Scientist: A helical tryptophan sits beside an acidic stretch at this site on the DUF6841 domain-containing protein from Nocardia terpenica. How does our 67-residue minibinder meet it?

The target sequence is: MPPQRKETTMANKTMAKPGARGKVDIGPTISRFASIADEVSDWYTLYSQVFIDEVTSAEPDPAGLLDYYAIPMWMVTPARTVVVDEPRKMFDVINEEFRRMLATGYASAHDEDRVVRVLDERSVIVEATWVRYNRAGEEIERNRSQSTAVRTDKGWRIAIMSNVELD

The starting binder is: MTDEEIIRIVSDYLIRIFREILRETGMLPQELKVQLLPQFQRVEASIPEELHEVLKGIRRRVFRALR

Colleague: The binder's Gln30 hydrogen-bonds to that tryptophan, Trp43. Its second helix lies against the target's Leu46, while arginines on its third helix and tail pair with target carboxylates. All structures and outcomes here are computed, not measured. Each candidate alters the binder and is compared with the reference, the best design so far.

Scientist: What does Val34→Tyr + Leu37→Phe + Phe63→Arg + Arg67→Lys do?

Colleague: Predicted affinity falls sharply, with no reliable pose. The binder's Val34, Leu37 and Phe63 all rest on the target's Leu46, so added bulk and charge may disrupt that greasy patch.

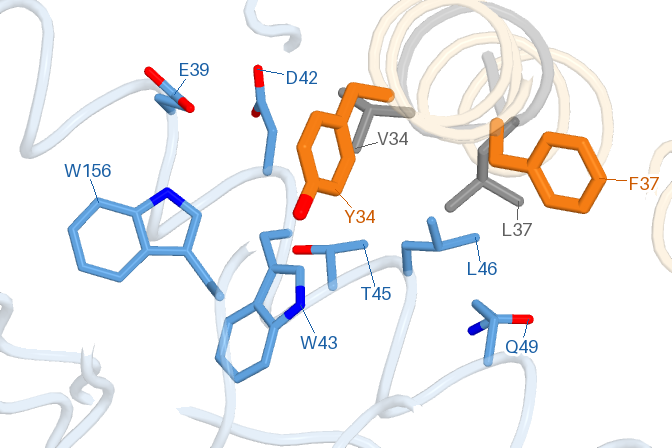
Val34→Tyr + Leu37→Phe near target Asp42 and Leu46, with old side chains gray, new ones orange and target residues blue. Throughout, dashed lines are the polar contacts of just the one model drawn; the text counts only contacts that most of the models share.

Scientist: And Arg59→Gln + Arg60→Asn + Arg64→Glu + Arg67→Lys?

Colleague: That is predicted to diminish binding greatly, leaving the placement uncertain. These arginines form salt bridges with the target's Asp53, Glu54, Asp61 and Asp67, and only the lysine retains a positive charge.

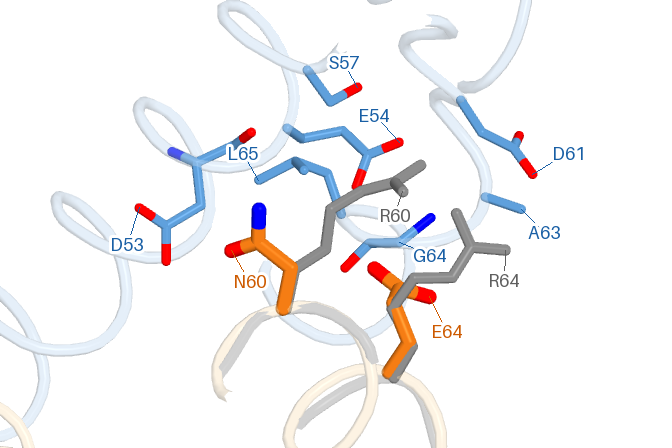
Arg60→Asn + Arg64→Glu overlaid on the reference pose, near target Glu54 and Asp61.

Scientist: What about Leu28→Arg + Gln30→Leu + Lys56→His?

Colleague: Predicted affinity falls steeply, and no clear pose emerges. Leucine cannot reproduce Gln30's hydrogen bonds to the target's Trp43 and the backbone of its Asp67 and Trp156. The new arginine might also repel the target's Lys154, where Leu28 rests.

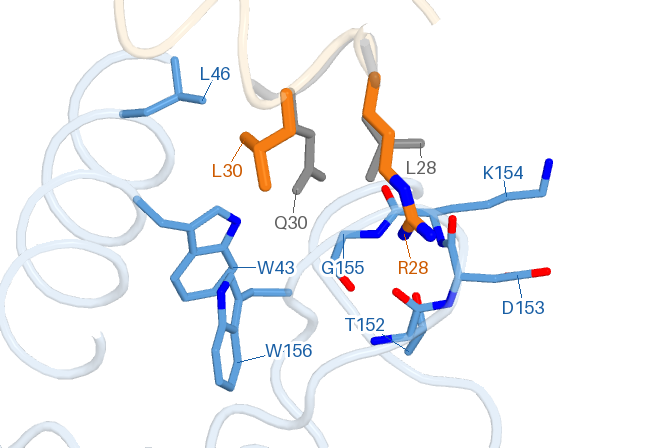
Gln30→Leu + Leu28→Arg overlaid on the reference pose, near target Trp43 and Lys154.

Scientist: Leu28→Ile + Lys33→Tyr + Leu37→Thr + Arg59→Val?

Colleague: A large fall in predicted affinity follows, without a trustworthy structure. Threonine offers less nonpolar surface to the target's Leu46, and valine cannot replace the salt bridge to its Asp53. Either could contribute.

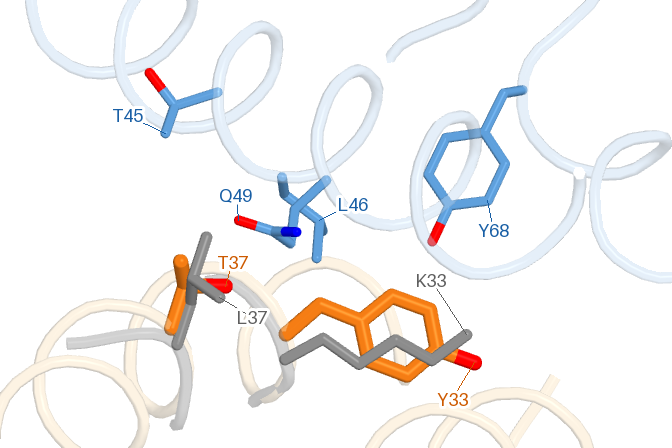
Leu37→Thr + Lys33→Tyr overlaid on the reference pose, near target Thr45 and Leu46.

Scientist: How does Lys56→His + Arg60→Lys + Phe63→Glu + Arg64→Ile fare?

Colleague: It is predicted to diminish binding severely, and the docking is unresolved. Glutamate brings charge to where Phe63 meets the target's Leu46, while isoleucine cannot pair with the target's Glu54 and Asp61.

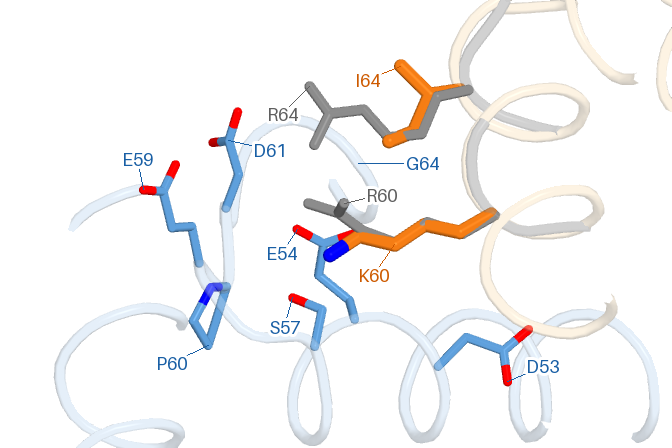
Arg60→Lys + Arg64→Ile overlaid on the reference pose, near target Glu54 and Asp61.

Scientist: What happens with Ile17→Glu + Pro29→Ala + Gln41→Arg?

Colleague: Predicted affinity rises, and this becomes the reference. The binder's position 41, previously without a lasting contact, now hydrogen-bonds to the target's Gln49. Arginine's reach may help, but the other substitutions, though off the interface, could share the credit.

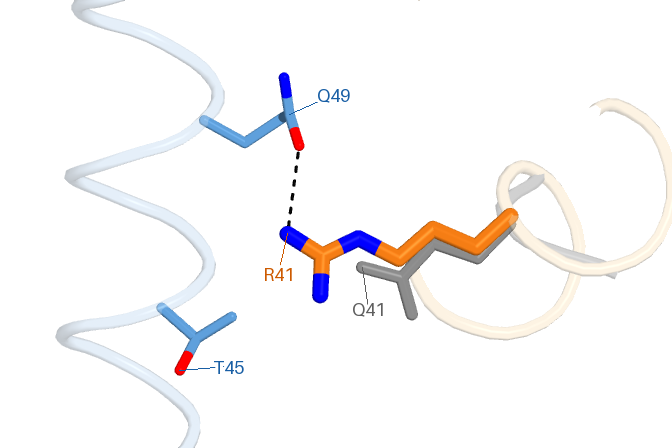
Gln41→Arg near target Thr45 and Gln49.

Scientist: From there, Leu28→His + Gln30→Glu + Val34→Ile + Leu37→Met?

Colleague: Predicted affinity falls a long way, with no dependable pose. Glutamate resembles Gln30 in shape but lacks its amide hydrogen donor, which may matter against the target's Trp43 and nearby backbone.

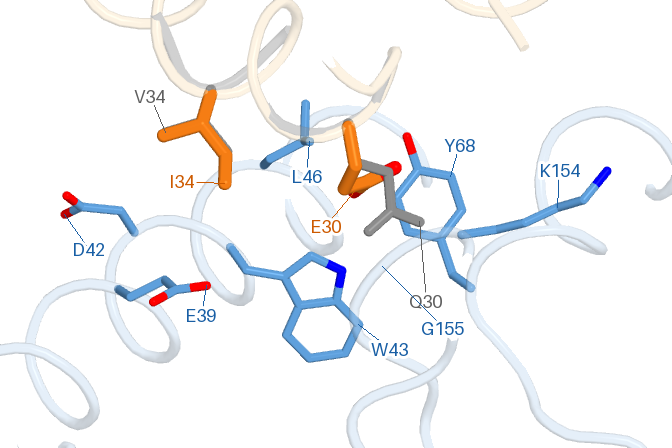
Gln30→Glu + Val34→Ile overlaid on the reference pose, near target Asp42 and Trp43.

Scientist: And Glu31→Gln + Val34→Ala + Lys56→Arg + Arg59→Phe?

Colleague: The set is predicted to diminish binding heavily, and its position is unclear. Alanine probably covers the target's Asp42 and Leu46 less well than valine, and phenylalanine has no charge for its Asp53.

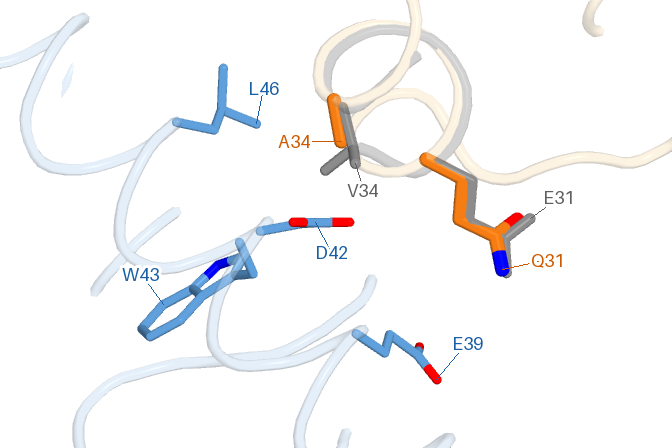
Val34→Ala + Glu31→Gln near target Asp42 and Leu46.

Scientist: What of Leu28→Ala + Arg60→Ala + Phe63→Tyr + Arg67→His?

Colleague: Predicted affinity falls markedly, leaving no credible pose. The binder's Arg60 lies along the target's Asp53 and Ser57, pairs with its Glu54 and hydrogen-bonds to its Glu59 backbone. Alanine is presumably too short to stand in.

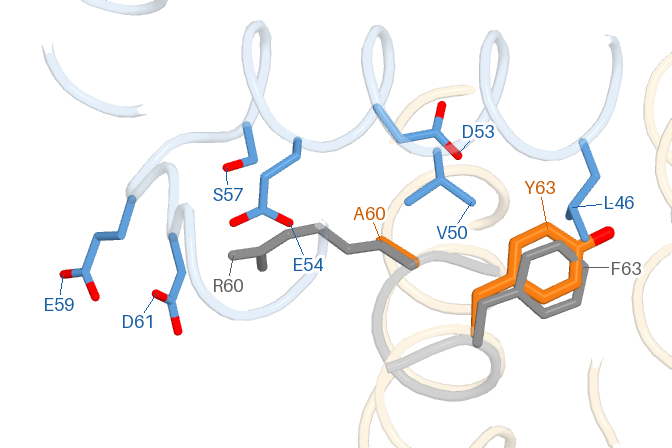
Arg60→Ala + Phe63→Tyr near target Leu46, Glu54 and Ser57.

Scientist: Leu37→Ser + Phe63→Val + Arg64→Tyr?

Colleague: This is predicted to diminish binding drastically, with the arrangement in doubt. Smaller side chains likely leave the target's Thr45, Leu46 and Gln49 less covered, and tyrosine gives up Arg64's salt bridges.

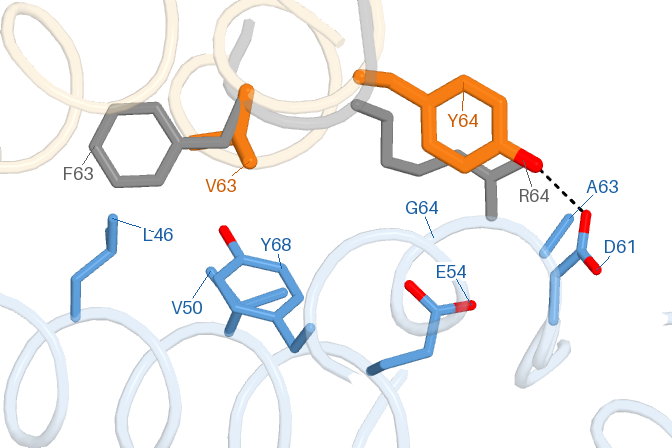
Arg64→Tyr + Phe63→Val near target Leu46, Glu54 and Asp61.

Scientist: How about Ile6→Arg + Gln35→Lys + Glu44→Gln + Gly57→Ala?

Colleague: It is predicted to boost binding and takes over as the reference. None of these residues consistently touches the target before or after, so contacts don't explain it. Alanine may steady the third helix, or the added positive charge may suit the acidic site.

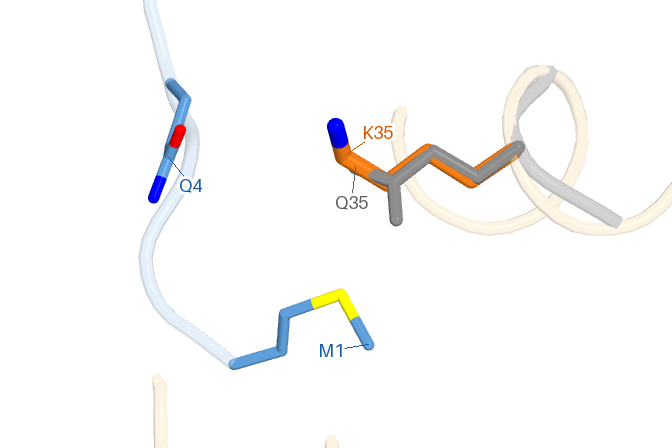
Gln35→Lys with target Met1 and Gln4.

Scientist: Next, Lys33→Leu + Arg59→Lys + Arg60→Tyr + Phe63→Leu?

Colleague: Predicted affinity falls substantially. The binder's Lys59 and Tyr60 hydrogen-bond to the target's Gln49 and Glu54, but the salt bridges from both positions vanish. Leu63 shifts from the target's Leu46 to its Val50, and the binder's Arg41 loses its hydrogen bond. Extra contacts from Gln30 apparently cannot compensate.

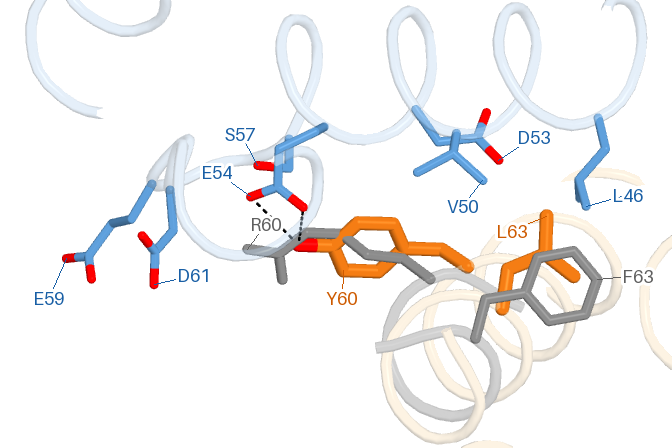
Arg60→Tyr + Phe63→Leu near target Leu46, Val50 and Glu54.

Scientist: And Thr25→Met + Met27→Ile + Gln30→Ile + Leu37→Tyr?

Colleague: Predicted affinity falls considerably, and the binder docks differently. Its Ile30 presses against the target's Trp43 and Leu46 without glutamine's hydrogen bonds, while its Tyr37 hydrogen-bonds to the target's Asp53. The original polar bonds may help set the orientation.

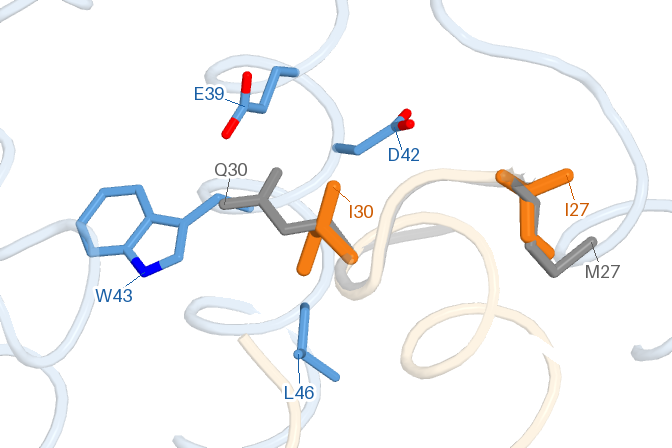
Gln30→Ile + Met27→Ile near target Trp43 and Leu46, with the old binder overlaid.

Scientist: What does Leu28→Ile + Lys33→Gly + Phe63→Tyr give?

Colleague: It is predicted to diminish binding greatly. The binder's Ile28 still meets the target's Lys154, and Tyr63 covers the target's Leu46 and Val50. However, Gly33 only grazes Leu46, and Arg41's hydrogen bond disappears. Glycine may also loosen the second helix.

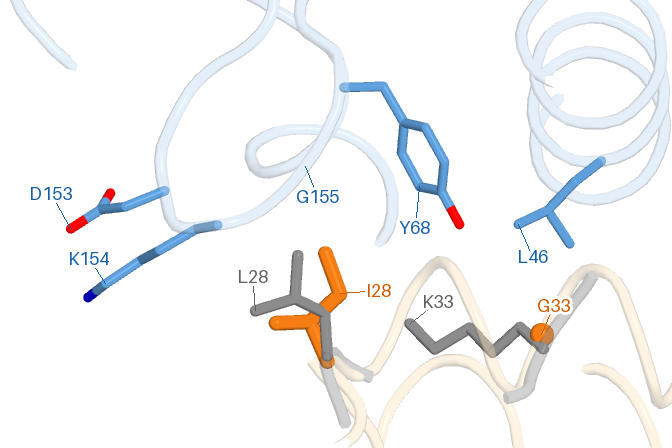
Leu28→Ile + Lys33→Gly near target Leu46 and Lys154.

Scientist: Lys35→Thr + Leu37→His + Arg41→Thr + Arg64→Asn?

Colleague: A steep fall in predicted affinity comes with an unsettled pose. Threonine at 41 is probably too short to reach the target's Gln49, and neutral asparagine cannot form salt bridges with its Glu54 and Asp61.

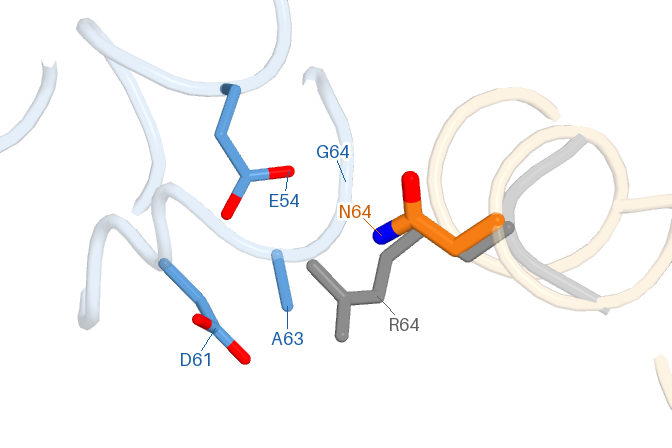
Arg64→Asn overlaid on the reference pose, near target Glu54 and Asp61.

Scientist: What about Glu17→Asn + Leu28→Ser + Pro38→Ala + Arg59→Tyr?

Colleague: Predicted affinity falls sharply, and the complex is poorly defined. Only Leu28 and Arg59 touch the target in the reference, so weaker packing against its Lys154 and lost pairing with its Asp53 are plausible causes.

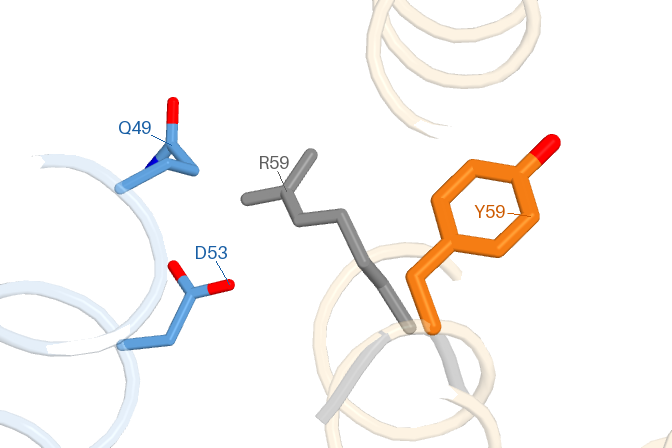
Arg59→Tyr overlaid on the reference pose, near target Gln49 and Asp53.

Scientist: And Lys35→Arg + Arg59→Asp + Arg64→Glu?

Colleague: That is predicted to diminish binding severely, with no convincing placement. Carboxylates replace arginines facing the target's Asp53, Glu54 and Asp61, likely turning attraction into repulsion.

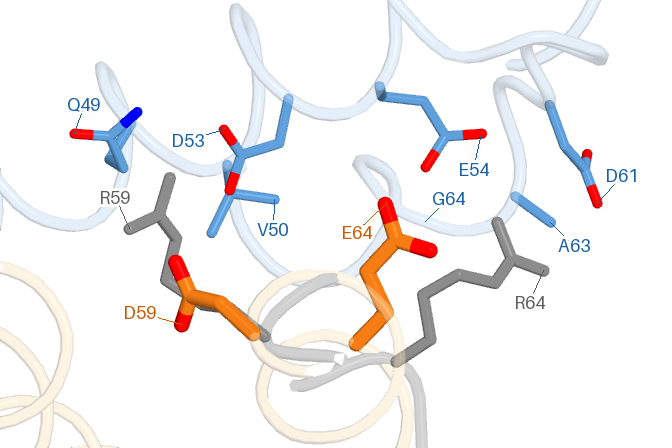
Arg64→Glu + Arg59→Asp overlaid on the reference pose, near target Asp53 and Asp61.

Scientist: How does Ser11→Ala + Arg16→Glu + Glu31→Gln + Lys56→Ile do?

Colleague: Predicted affinity rises, making this the reference. The binder's Ile56 keeps lysine's packing against the target's Asp53 but drops the hydrogen bond to its Thr56, so that bond seems dispensable. The other substitutions make no lasting target contact, and the contacts leave the gain unexplained.

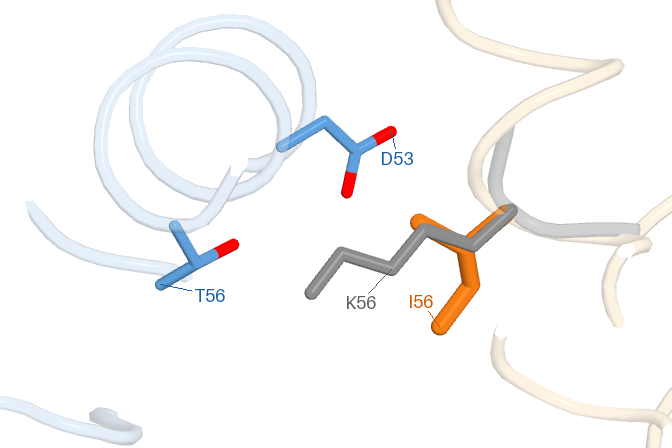
Lys56→Ile near target Asp53 and Thr56.

Scientist: And Leu28→Lys + Arg59→Gln + Arg60→Asp + Phe63→Leu?

Colleague: Predicted affinity falls far, and the pose cannot be trusted. Glutamine forfeits the salt bridge to the target's Asp53, while aspartate would face its Glu54 and lysine its Lys154, both like-charge pairings.

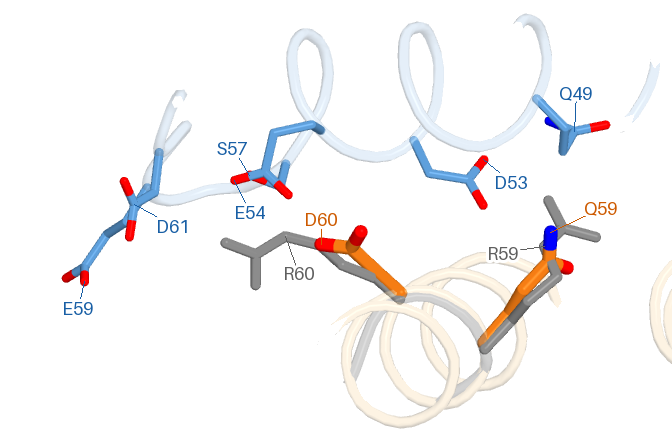
Arg60→Asp + Arg59→Gln overlaid on the reference pose, near target Asp53 and Glu54.

Scientist: Which design comes out best overall?

Colleague: The one carrying Ile17→Glu + Pro29→Ala + Gln41→Arg, then Ile6→Arg + Gln35→Lys + Glu44→Gln + Gly57→Ala, then Ser11→Ala + Arg16→Glu + Glu31→Gln + Lys56→Ile. Its predicted affinity is far above the start's, and its interface is confidently modelled.

Its sequence is: MTDEERIRIVADYLIEEFREILRETGMLAQQLKVKLLPQFRRVQASIPEELHEVLIAIRRRVFRALR

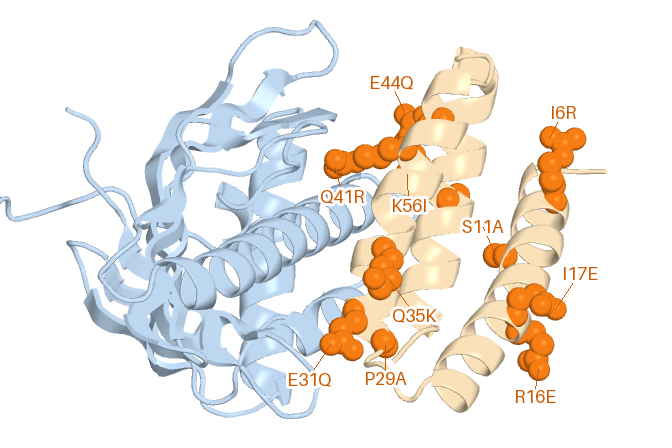
The final complex, target pale blue and binder pale orange, with side chains differing from the start as orange spheres.

Scientist: So what does this target want from a binder?

Colleague: The predictions favor glutamine at binder position 30 for hydrogen bonding around the target's Trp43, and arginines at 59, 60, 64 and 67 for its carboxylates. They favor the binder's Lys33, Val34 and Phe63 around the target's Leu46, with Leu37 and Arg41 at the target's Gln49 and Leu28 against its Lys154. Binder position 56 accepts a nonpolar side chain.

They argue against neutralizing or reversing the arginine cluster, replacing Gln30, or reshaping the side chains around the target's Leu46. Substitutions always come in groups here, so each position's role is inferred, but every predicted gain keeps that core and changes residues at its edge or away from it.